Changing a nanobody against a Roadblock/LC7 family protein

A phenylalanine, the only one in the target, sits on a helix one turn from a pair of arginines. This is the site where a nanobody is modelled to bind a Roadblock/LC7 family protein from Natrialbaceae. All structures and outcomes here are computed, and none is measured in an assay.

Target sequence: MSMTTESPGYTALIQAAIDRETDILGPEDAIECADSVDGLVVDDDGTVVAVERDGRAVLGDLVGAYVVTAGDVAAFLIARRLENMCDREEVDLPENLAKHM

Starting nanobody: QVQLVESGGGLVQAGGSLRLSCAASGSISNIELMGWYRQAPGKERELVAAISSRGITGYADSVKGRFTISRDNAKNTVYLQMNSLKPEDTAVYYCNFEVKNPGSYYGEVTDYWGKGTPVTVSS

Predicted structure:
Amino acid sequence: MSMTTESPGYTALIQAAIDRETDILGPEDAIECADSVDGLVVDDDGTVVAVERDGRAVLGDLVGAYVVTAGDVAAFLIARRLENMCDREEVDLPENLAKHM
Amino acid sequence: QVQLVESGGGLVQAGGSLRLSCAASGSISNIELMGWYRQAPGKERELVAAISSRGITGYADSVKGRFTISRDNAKNTVYLQMNSLKPEDTAVYYCNFEVKNPGSYYGEVTDYWGKGTPVTVSS
């Protein structure tokens, strides 16, 4: 997991979003949504292996995929998890997530 | 040991109202999120509504405008006012508290769950 840094990068936020939706949708469905996102590579355990596009854009597309599947409340729940991570709020969040902050 | 106790479930006619309550027994602090989930027979558990420690709310689309979540932080209690009930609201309703783990950097929480309160909405 994220370890010694004081500020999370987009990979950590993307991982937290997947973990949050795994709690709600179960691992199969949460990973299936993540697999649909261009530039996002996750393994069979739902661990982010690579982010091969702009991190903010990938996070936005991921949140959007979860909203299609589970409704806007999916974005709300992700925001609640990220709110706890971002005590030193310095990350430019995609609009579909930022509106719930 | 902390236990969550739901109350307020029961049988109601379509169009009716119920108010669910869920309180923690014992000492609990740092409750970041309180929520209600439901599970109908043969279906997956789904989030119904949640409310943050700052009072920010989120609702499943199927209940928006009909259900209202609220919390009383002094009593560690969450409420769900359910109006205009429909047969498809029939489920066991579970409360959930998410408590921030001490020293958590990346939003790790401990989940507490109630045992559930059944709600049946007859047509």
């Amino acid at each position: 997991m994220s370890m010694t840094t004081e500020s999370p990068g987009y990979t950590a936020l993307i991982q937290a979003a997947i973990d949050r939706e795994t709690d709600i949708l179960g691992p199969e469905d949460a990973i299936e949504c993540a697999d649909s996102v261009d530039g996002l590579v996750v393994d069979d355990d739902g661990t982010v292996v690579a982010v091969e596009r702009d991190g903010r854009a990938v996070l936005g597309d991921l949140v959007g995929a979860y909203v299609v599947t589970a409704g806007d409340v999916a974005a709300f729940l992700i925001a609640r998890r990220l709110e706890n991570m971002c005590d030193r709020e310095e990350v430019d969040l995609p609009e579909n997530l930022a509106k719930h902050m | 040991q902390v236990q969550l106790v739901e109350s307020g479930g029961g049988l109601v006619q379509a169009g009716g109202s119920l108010r669910l309550s869920c309180a923690a027994s014992g000492s609990i602090s740092n409750i970041e999120l309180m929520g209600w989930y439901r599970q109908a027979p043969g279906k997956e558990r789904e989030l119904v509504a949640a409310i943050s420690s700052r009072g920010i709310t989120g609702y499943a689309d199927s209940v928006k405008g009909r259900f209202t979540i609220s919390r009383d932080n002094a009593k560690n209690t969450v409420y769900l006012q359910m109006n205009s009930l429909k047969p498809e609201d029939t489920a066991v309703y579970y409360c959930n508290f998410e408590v921030k783990n001490p020293g958590s950097y990346y939003g790790e929480v401990t989940d507490y769950w109630g045992k559930g309160t059944p709600v049946t909405v007859s047509s």

Numbering runs sequentially along each chain, not by an antibody scheme. At the start, the nanobody's Leu33 and Ile56 lie against the target's Phe76 and Arg80, and its framework Leu47 covers Val73 and Leu77. Its Glu98 forms salt bridges with the target's Arg20 and Arg81. Each round alters the nanobody and compares it with the baseline, the best design so far.

Round 1. The changes are R54Y and Y59K, both in CDR2. Arg54 forms a salt bridge with the target's Glu83 while lying near the like-charged Arg80, and Tyr59 grazes the target's Val73. The pair is predicted to weaken binding. Tyr54 finds no consistent partner, Lys59 still only grazes Val73, and the nanobody's Gly107 loses its backbone hydrogen bond to the target's Arg81. The missing salt bridge is a plausible cause, though the two changes cannot be separated.

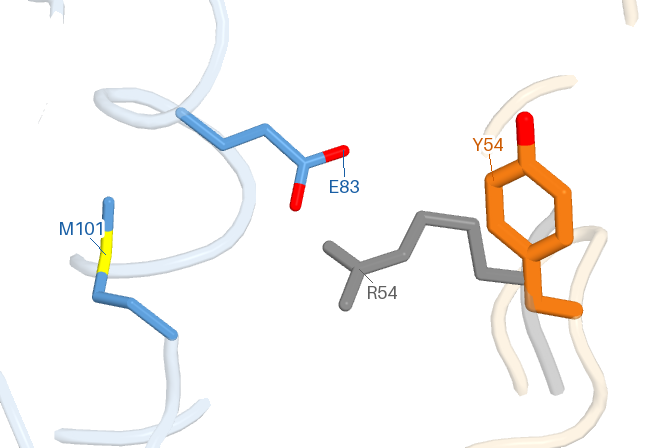
R54Y near the target's Glu83 and Met101, with the old side chain in gray, the new one in orange and target residues in blue. Only one of the repeated predictions is pictured each time, with dashes for its possible hydrogen bonds; the description keeps to bonds found in a majority of the models.

Round 2. E32R reverses a charge in CDR1, where Glu32 makes light contact with the target's Asn84. The variant is a far poorer predicted binder. No reliable pose emerges, so there are no new contacts to read. A long, positive side chain may be unwelcome beside a helix that already carries Arg80 and Arg81.

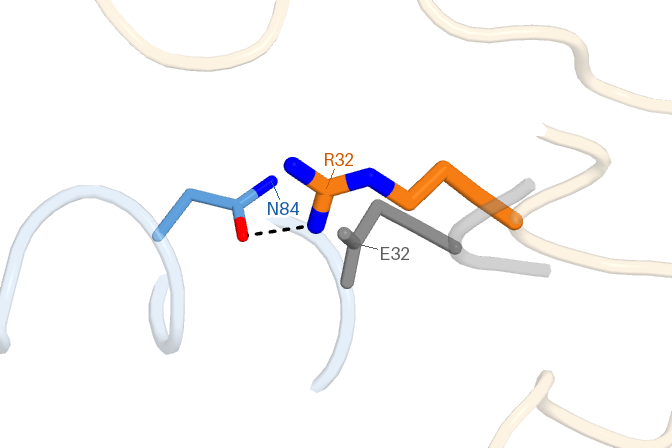
E32R beside the target's Asn84.

Round 3. G58N adds a side chain to a CDR2 glycine that brushes the target's Val73 and Phe76. The change is predicted to be strongly deleterious, and the nanobody can no longer be placed with confidence. Glycine may be what lets this stretch approach the helix closely, or it may allow a backbone shape the nanobody needs.

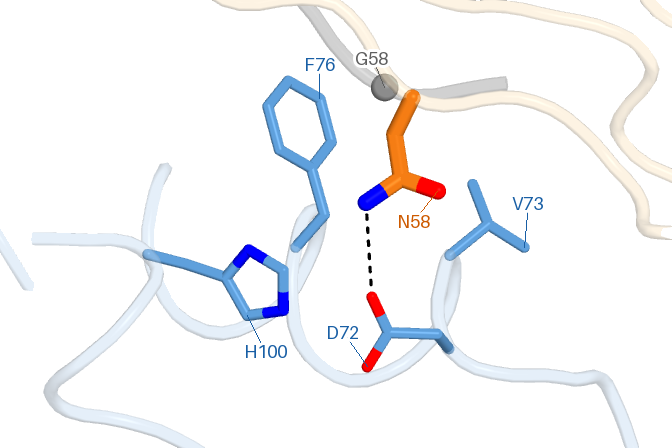
G58N with the target's Asp72, Val73, Phe76 and His100.

Round 4. S52K replaces a small CDR2 serine at the edge of the target's Arg80. The result is expected to be a much weaker binder, again without a dependable pose. Lysine is much longer than serine and brings a positive charge toward an arginine, so both crowding and repulsion are possible.

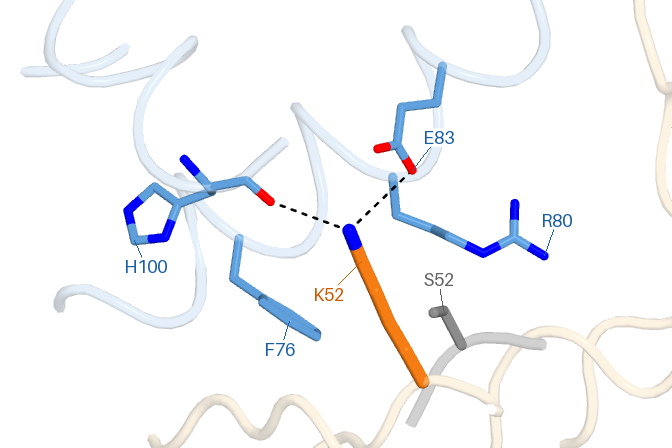
S52K with the target's Phe76, Arg80, Glu83 and His100.

Round 5. R54A removes the arginine that pairs with the target's Glu83, while Y106N replaces a CDR3 tyrosine resting on the target's Met85. Together they are predicted to be deleterious. Ala54 makes no lasting contact, and Asn106 only skims the target's Asn84 and Met85. A salt bridge and a broad aromatic surface disappear at once, and either loss could matter.

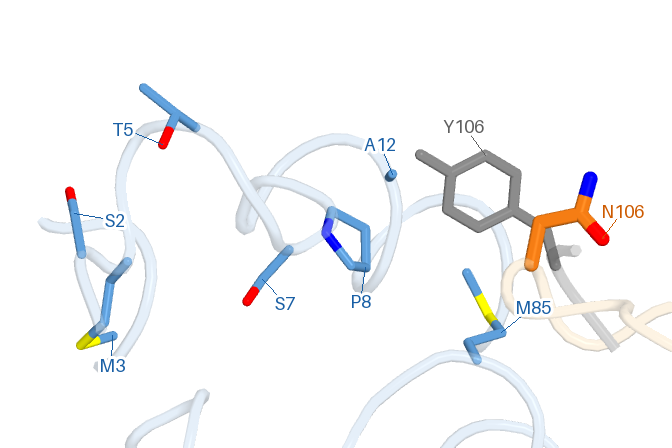
Y106N with target residues including Pro8, Ala12 and Met85.

Round 6. R54D and Y106W revisit the same two residues, the partners of the target's Glu83 and Met85. This design is a poorer predicted binder than the baseline. Trp106 keeps the Met85 contact and also reaches the target's Glu6, Ser7 and Pro8, but Asp54 makes only slight contact with Arg80. An acid might seem a good match for that arginine, yet no salt bridge forms. Giving up the Glu83 pairing is the common thread with rounds 1 and 5.

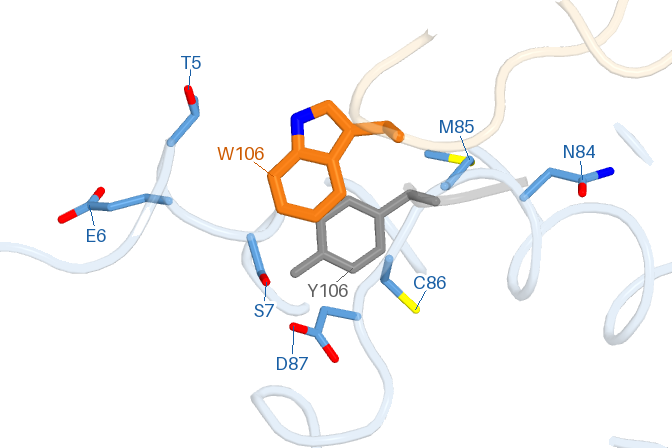
Y106W with target residues including Glu6, Ser7 and Met85, the old binder superimposed on the new pose.

Round 7. E32I puts a branched hydrocarbon in place of the CDR1 glutamate that lightly touches the target's Asn84. It is predicted to strengthen binding, and E32I is carried into the new baseline. Ile32 also touches Asn84 only lightly, while the nanobody's Tyr106 leaves the target's Met85 and now lies against Ala12 and Gln15. The contacts at position 32 do not explain the gain. Read alongside round 2, it suggests that this spot prefers a nonpolar side chain to either charge.

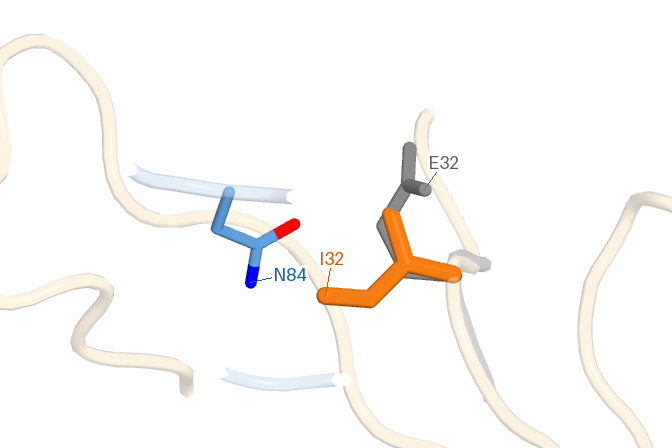
E32I beside the target's Asn84.

Round 8. S52V and T57N alter two CDR2 residues that sit at the margins of the target's Arg80 and Phe76, respectively. The combination is predicted to weaken binding greatly. The nanobody adopts a different pose, with Val52 against the target's Ile24 and Asn57 just reaching Leu77. Valine is uncharged, so if position 52 is responsible both here and in round 4, limited room is a better shared explanation than charge. T57N may also contribute.

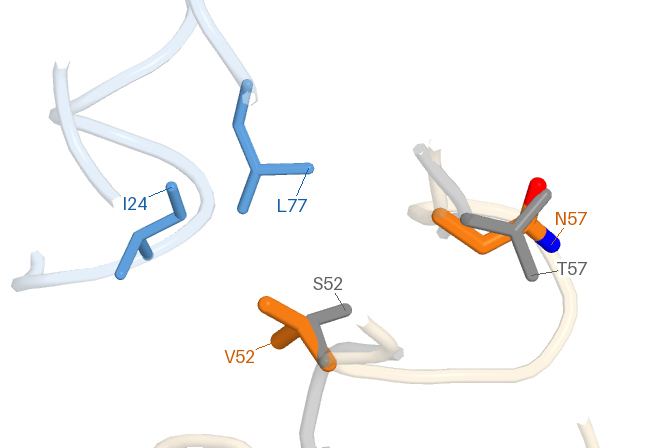
S52V and T57N with the target's Ile24 and Leu77, the old binder superimposed on the new pose.

Round 9. I56R introduces a charge in CDR2, where Ile56 presses against the target's Phe76 and Arg80. The change is predicted to be neutral, so the baseline stands. Arg56 sits near the like-charged Arg80 but forms a hydrogen bond to the backbone of the target's Met101. Elsewhere in the nanobody, Ile32 settles onto Asn84 and Ala50 loses its hold on Phe76. The gains and losses may roughly cancel.

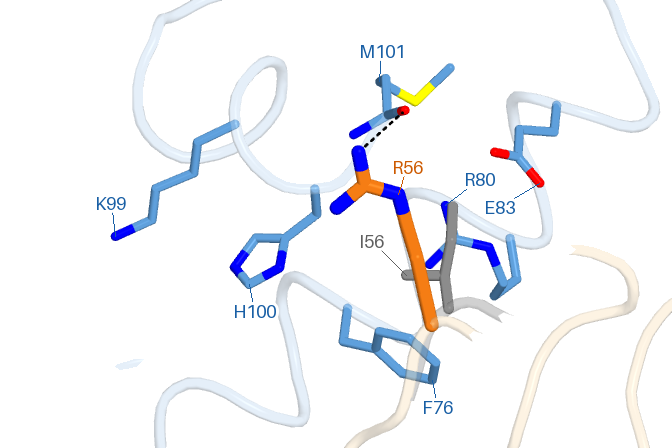
I56R with target residues including Phe76, Arg80 and Met101.

Round 10. Y106L and G107R change neighbours in CDR3. Tyr106 lies on the target's Ala12 and Gln15, and the backbone of Gly107 forms hydrogen bonds with Arg81 and Asn84. A much weaker binder is expected. The pose shifts, putting Leu106 against the target's Arg81, Leu82, Asn84 and Met85, while Arg107 forms a salt bridge with Asp19. The nanobody's Glu98 regains a salt bridge with Arg81, but its Asp111 approaches the like-charged Asp23, and its Leu33 and Ala50 come off Phe76. The new salt bridges appear not to repay the lost backbone bonds and packing.

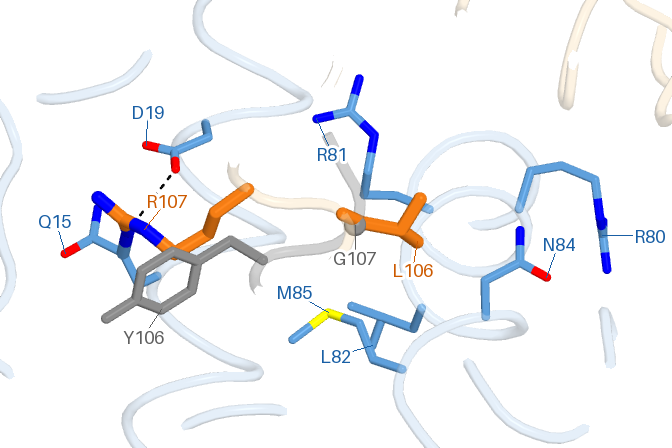
Y106L and G107R with target residues including Gln15, Asp19, Arg81 and Asn84.

Round 11. I56A trims the isoleucine that covers the target's Phe76 and Arg80. Predicted binding is essentially unchanged, and the baseline is kept. Ala56 retains only a faint contact with Phe76, and the nanobody's Ala50 again loses its packing on that ring. Since arginine and alanine are both tolerated, the isoleucine's contacts seem dispensable.

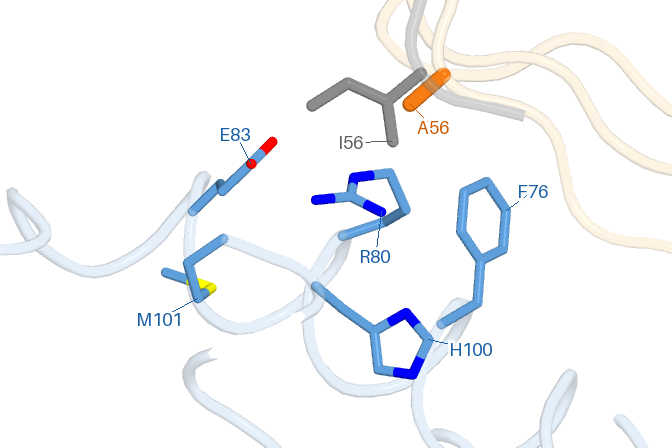
I56A with target residues including Phe76 and Arg80.

Round 12. L33I moves a single methyl branch in the CDR1 residue that rests on the target's Phe76 and Arg80. This is predicted to be highly deleterious. Ile33 keeps both contacts and adds Leu77, but the pose shifts. In CDR3, Tyr106 leaves the target's Ala12 and Gln15, and Gly107 loses its backbone bond to Arg81. Branching closer to the backbone probably changes how the nanobody sits on the helix, so a conservative swap can disrupt contacts in another loop.

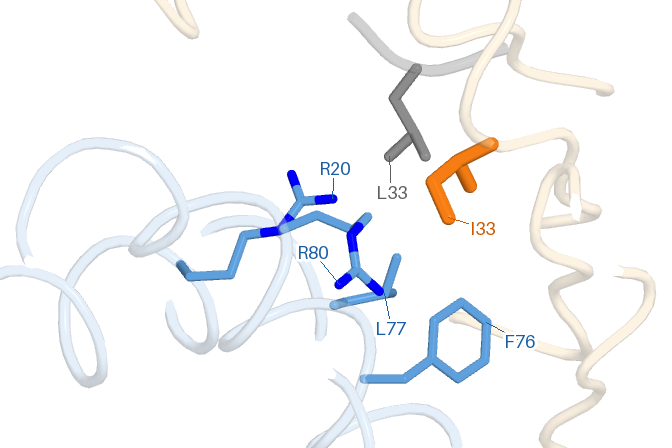
L33I with the target's Arg20, Phe76, Leu77 and Arg80.

Round 13. R54N and V109D replace the CDR2 partner of the target's Glu83 and a CDR3 valine that skims Arg81 and Asn84. The design is a much poorer predicted binder, with no trustworthy pose. Asparagine cannot form the salt bridge, and aspartate adds a charge that may be costly to shield from water. Their separate effects are unknown.

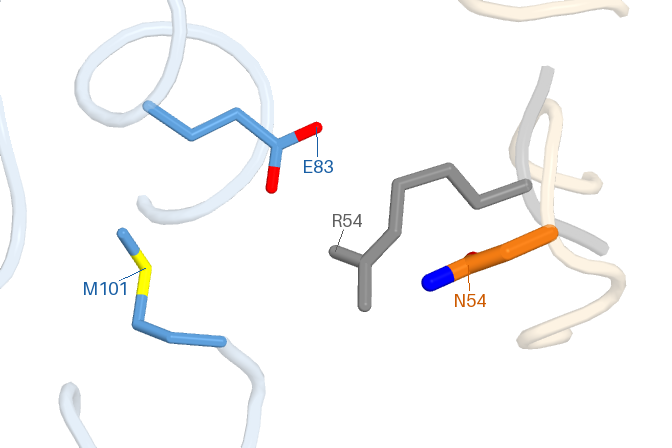
R54N near the target's Glu83 and Met101.

Round 14. G58F places an aromatic ring on the glycine that lies just off the target's Val73 and Phe76. Binding is predicted to weaken sharply, and no convincing pose is found. A nonpolar ring might seem suited to these neighbours, but it fares like the polar asparagine of round 3. That points to a need for glycine's small size or backbone freedom.

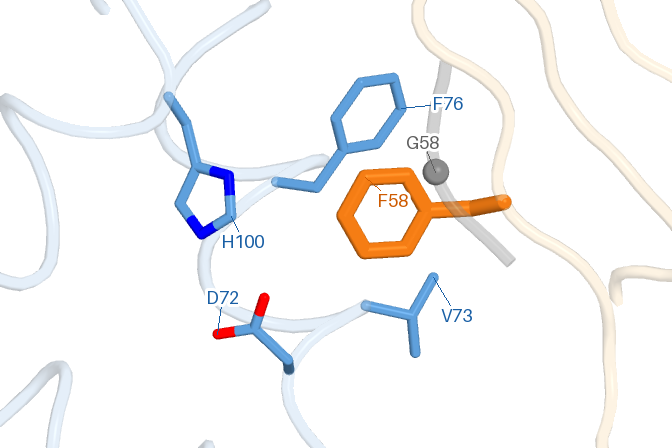
G58F with the target's Asp72, Val73, Phe76 and His100.

Round 15. I56L and T57I alter adjacent CDR2 residues. Ile56 lies against the target's Phe76 and Arg80, while Thr57 only brushes Phe76. The pair is predicted to be strongly beneficial, and both changes join E32I in the baseline. Leu56 rests on Phe76, Ile57 still just brushes it, and the nanobody's Ala50 loses its packing there. The new contacts appear farther away: the nanobody's Ile32 packs against the target's Asn84, and Ser104 in CDR3 forms hydrogen bonds with the backbones of Asn84 and Cys86. A subtle reseating of CDR2 may help CDR3 engage, but neither change can be credited alone.

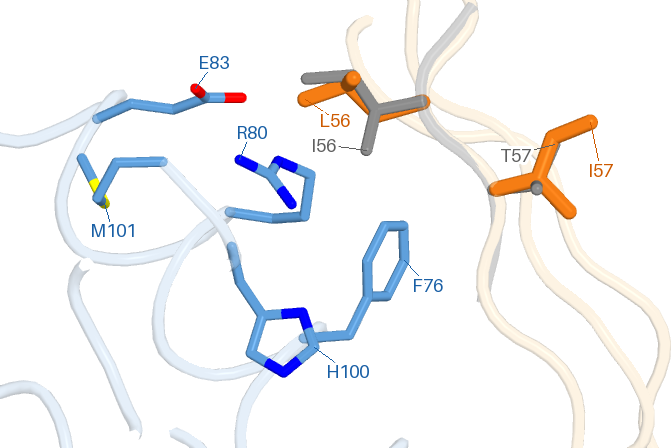
I56L and T57I with target residues including Phe76 and Arg80.

Round 16. I57T restores threonine at the fringe of the target's Phe76, and S104L replaces the serine bonded to the backbones of Asn84 and Cys86. The variant is expected to be a far weaker binder. Thr57 keeps a light contact with Phe76, whereas Leu104 has no stable partner. The nanobody's Tyr37 leaves the target's Ile24, and Tyr106 loses Gln15 and its backbone bond to Arg81. Tyr106 does gain Met85, and the nanobody's Glu98 gains a salt bridge with Arg81. Leucine lacks serine's hydroxyl and may unseat the loop, although the reversal at position 57 could share responsibility.

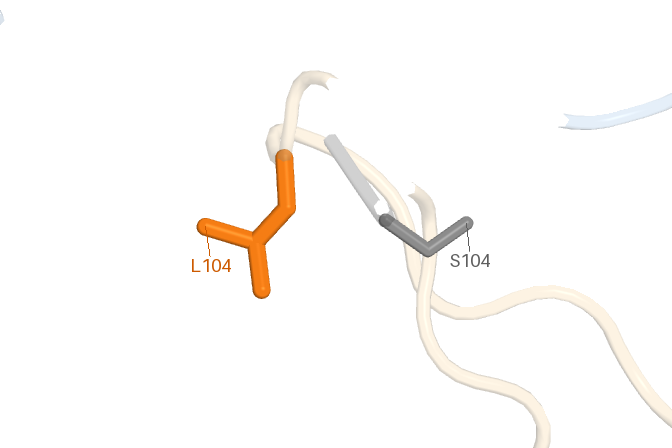
S104L with the old binder superimposed on the new pose and no target residue near enough to be drawn.

The best design overall is that of round 15, carrying E32I, I56L and T57I. It is a far better predicted binder than the starting nanobody, and its interface is modelled with confidence.

Final nanobody: QVQLVESGGGLVQAGGSLRLSCAASGSISNIILMGWYRQAPGKERELVAAISSRGLIGYADSVKGRFTISRDNAKNTVYLQMNSLKPEDTAVYYCNFEVKNPGSYYGEVTDYWGKGTPVTVSS

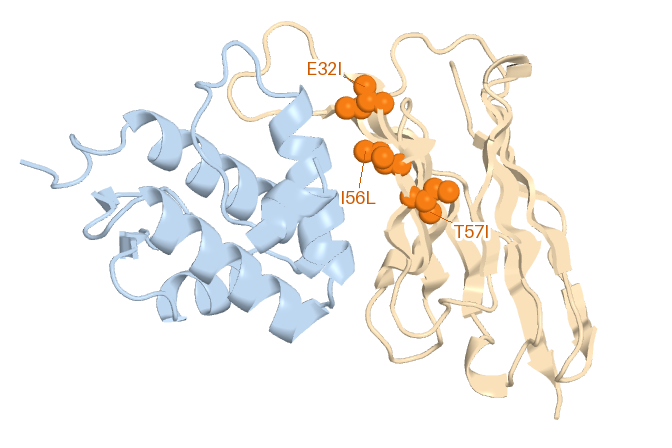
The final complex, with the target in pale blue, the nanobody in pale orange and the side chains that differ from the start as orange spheres.

For this target, the predictions favor nonpolar side chains along the helix that runs from Val73 to Asn84. The nanobody's Leu47 covers Val73 and Leu77, Leu56 covers Phe76, Leu33 lies on Arg80 and Ile32 meets Asn84. Shape matters at position 33, where leucine is much preferred to isoleucine. Position 56 is more tolerant, with the best result coming from leucine together with Ile57. On the neighbouring helix, the nanobody's Tyr37 rests on the target's Ile24.

The favored polar contacts are salt bridges from the nanobody's Arg54 to the target's Glu83 and from its Glu98 to Arg20. Every design lacking Arg54 is a poorer predicted binder, though each also carries a second change. In CDR3, Ser104 and the backbone from Tyr106 to Glu108 supply hydrogen bonds to the target's Arg81, Asn84 and Cys86, while Tyr105 and Tyr106 provide aromatic cover around Ala12 and Gln15.

The predictions argue against arginine at nanobody position 32, a side chain at Gly58 and, less certainly, larger residues at Ser52, Ser104 or Gly107. Above all, they favor keeping the helix packing and the CDR3 hydrogen bonds together, since added contacts do not compensate in the rounds where the pose moves.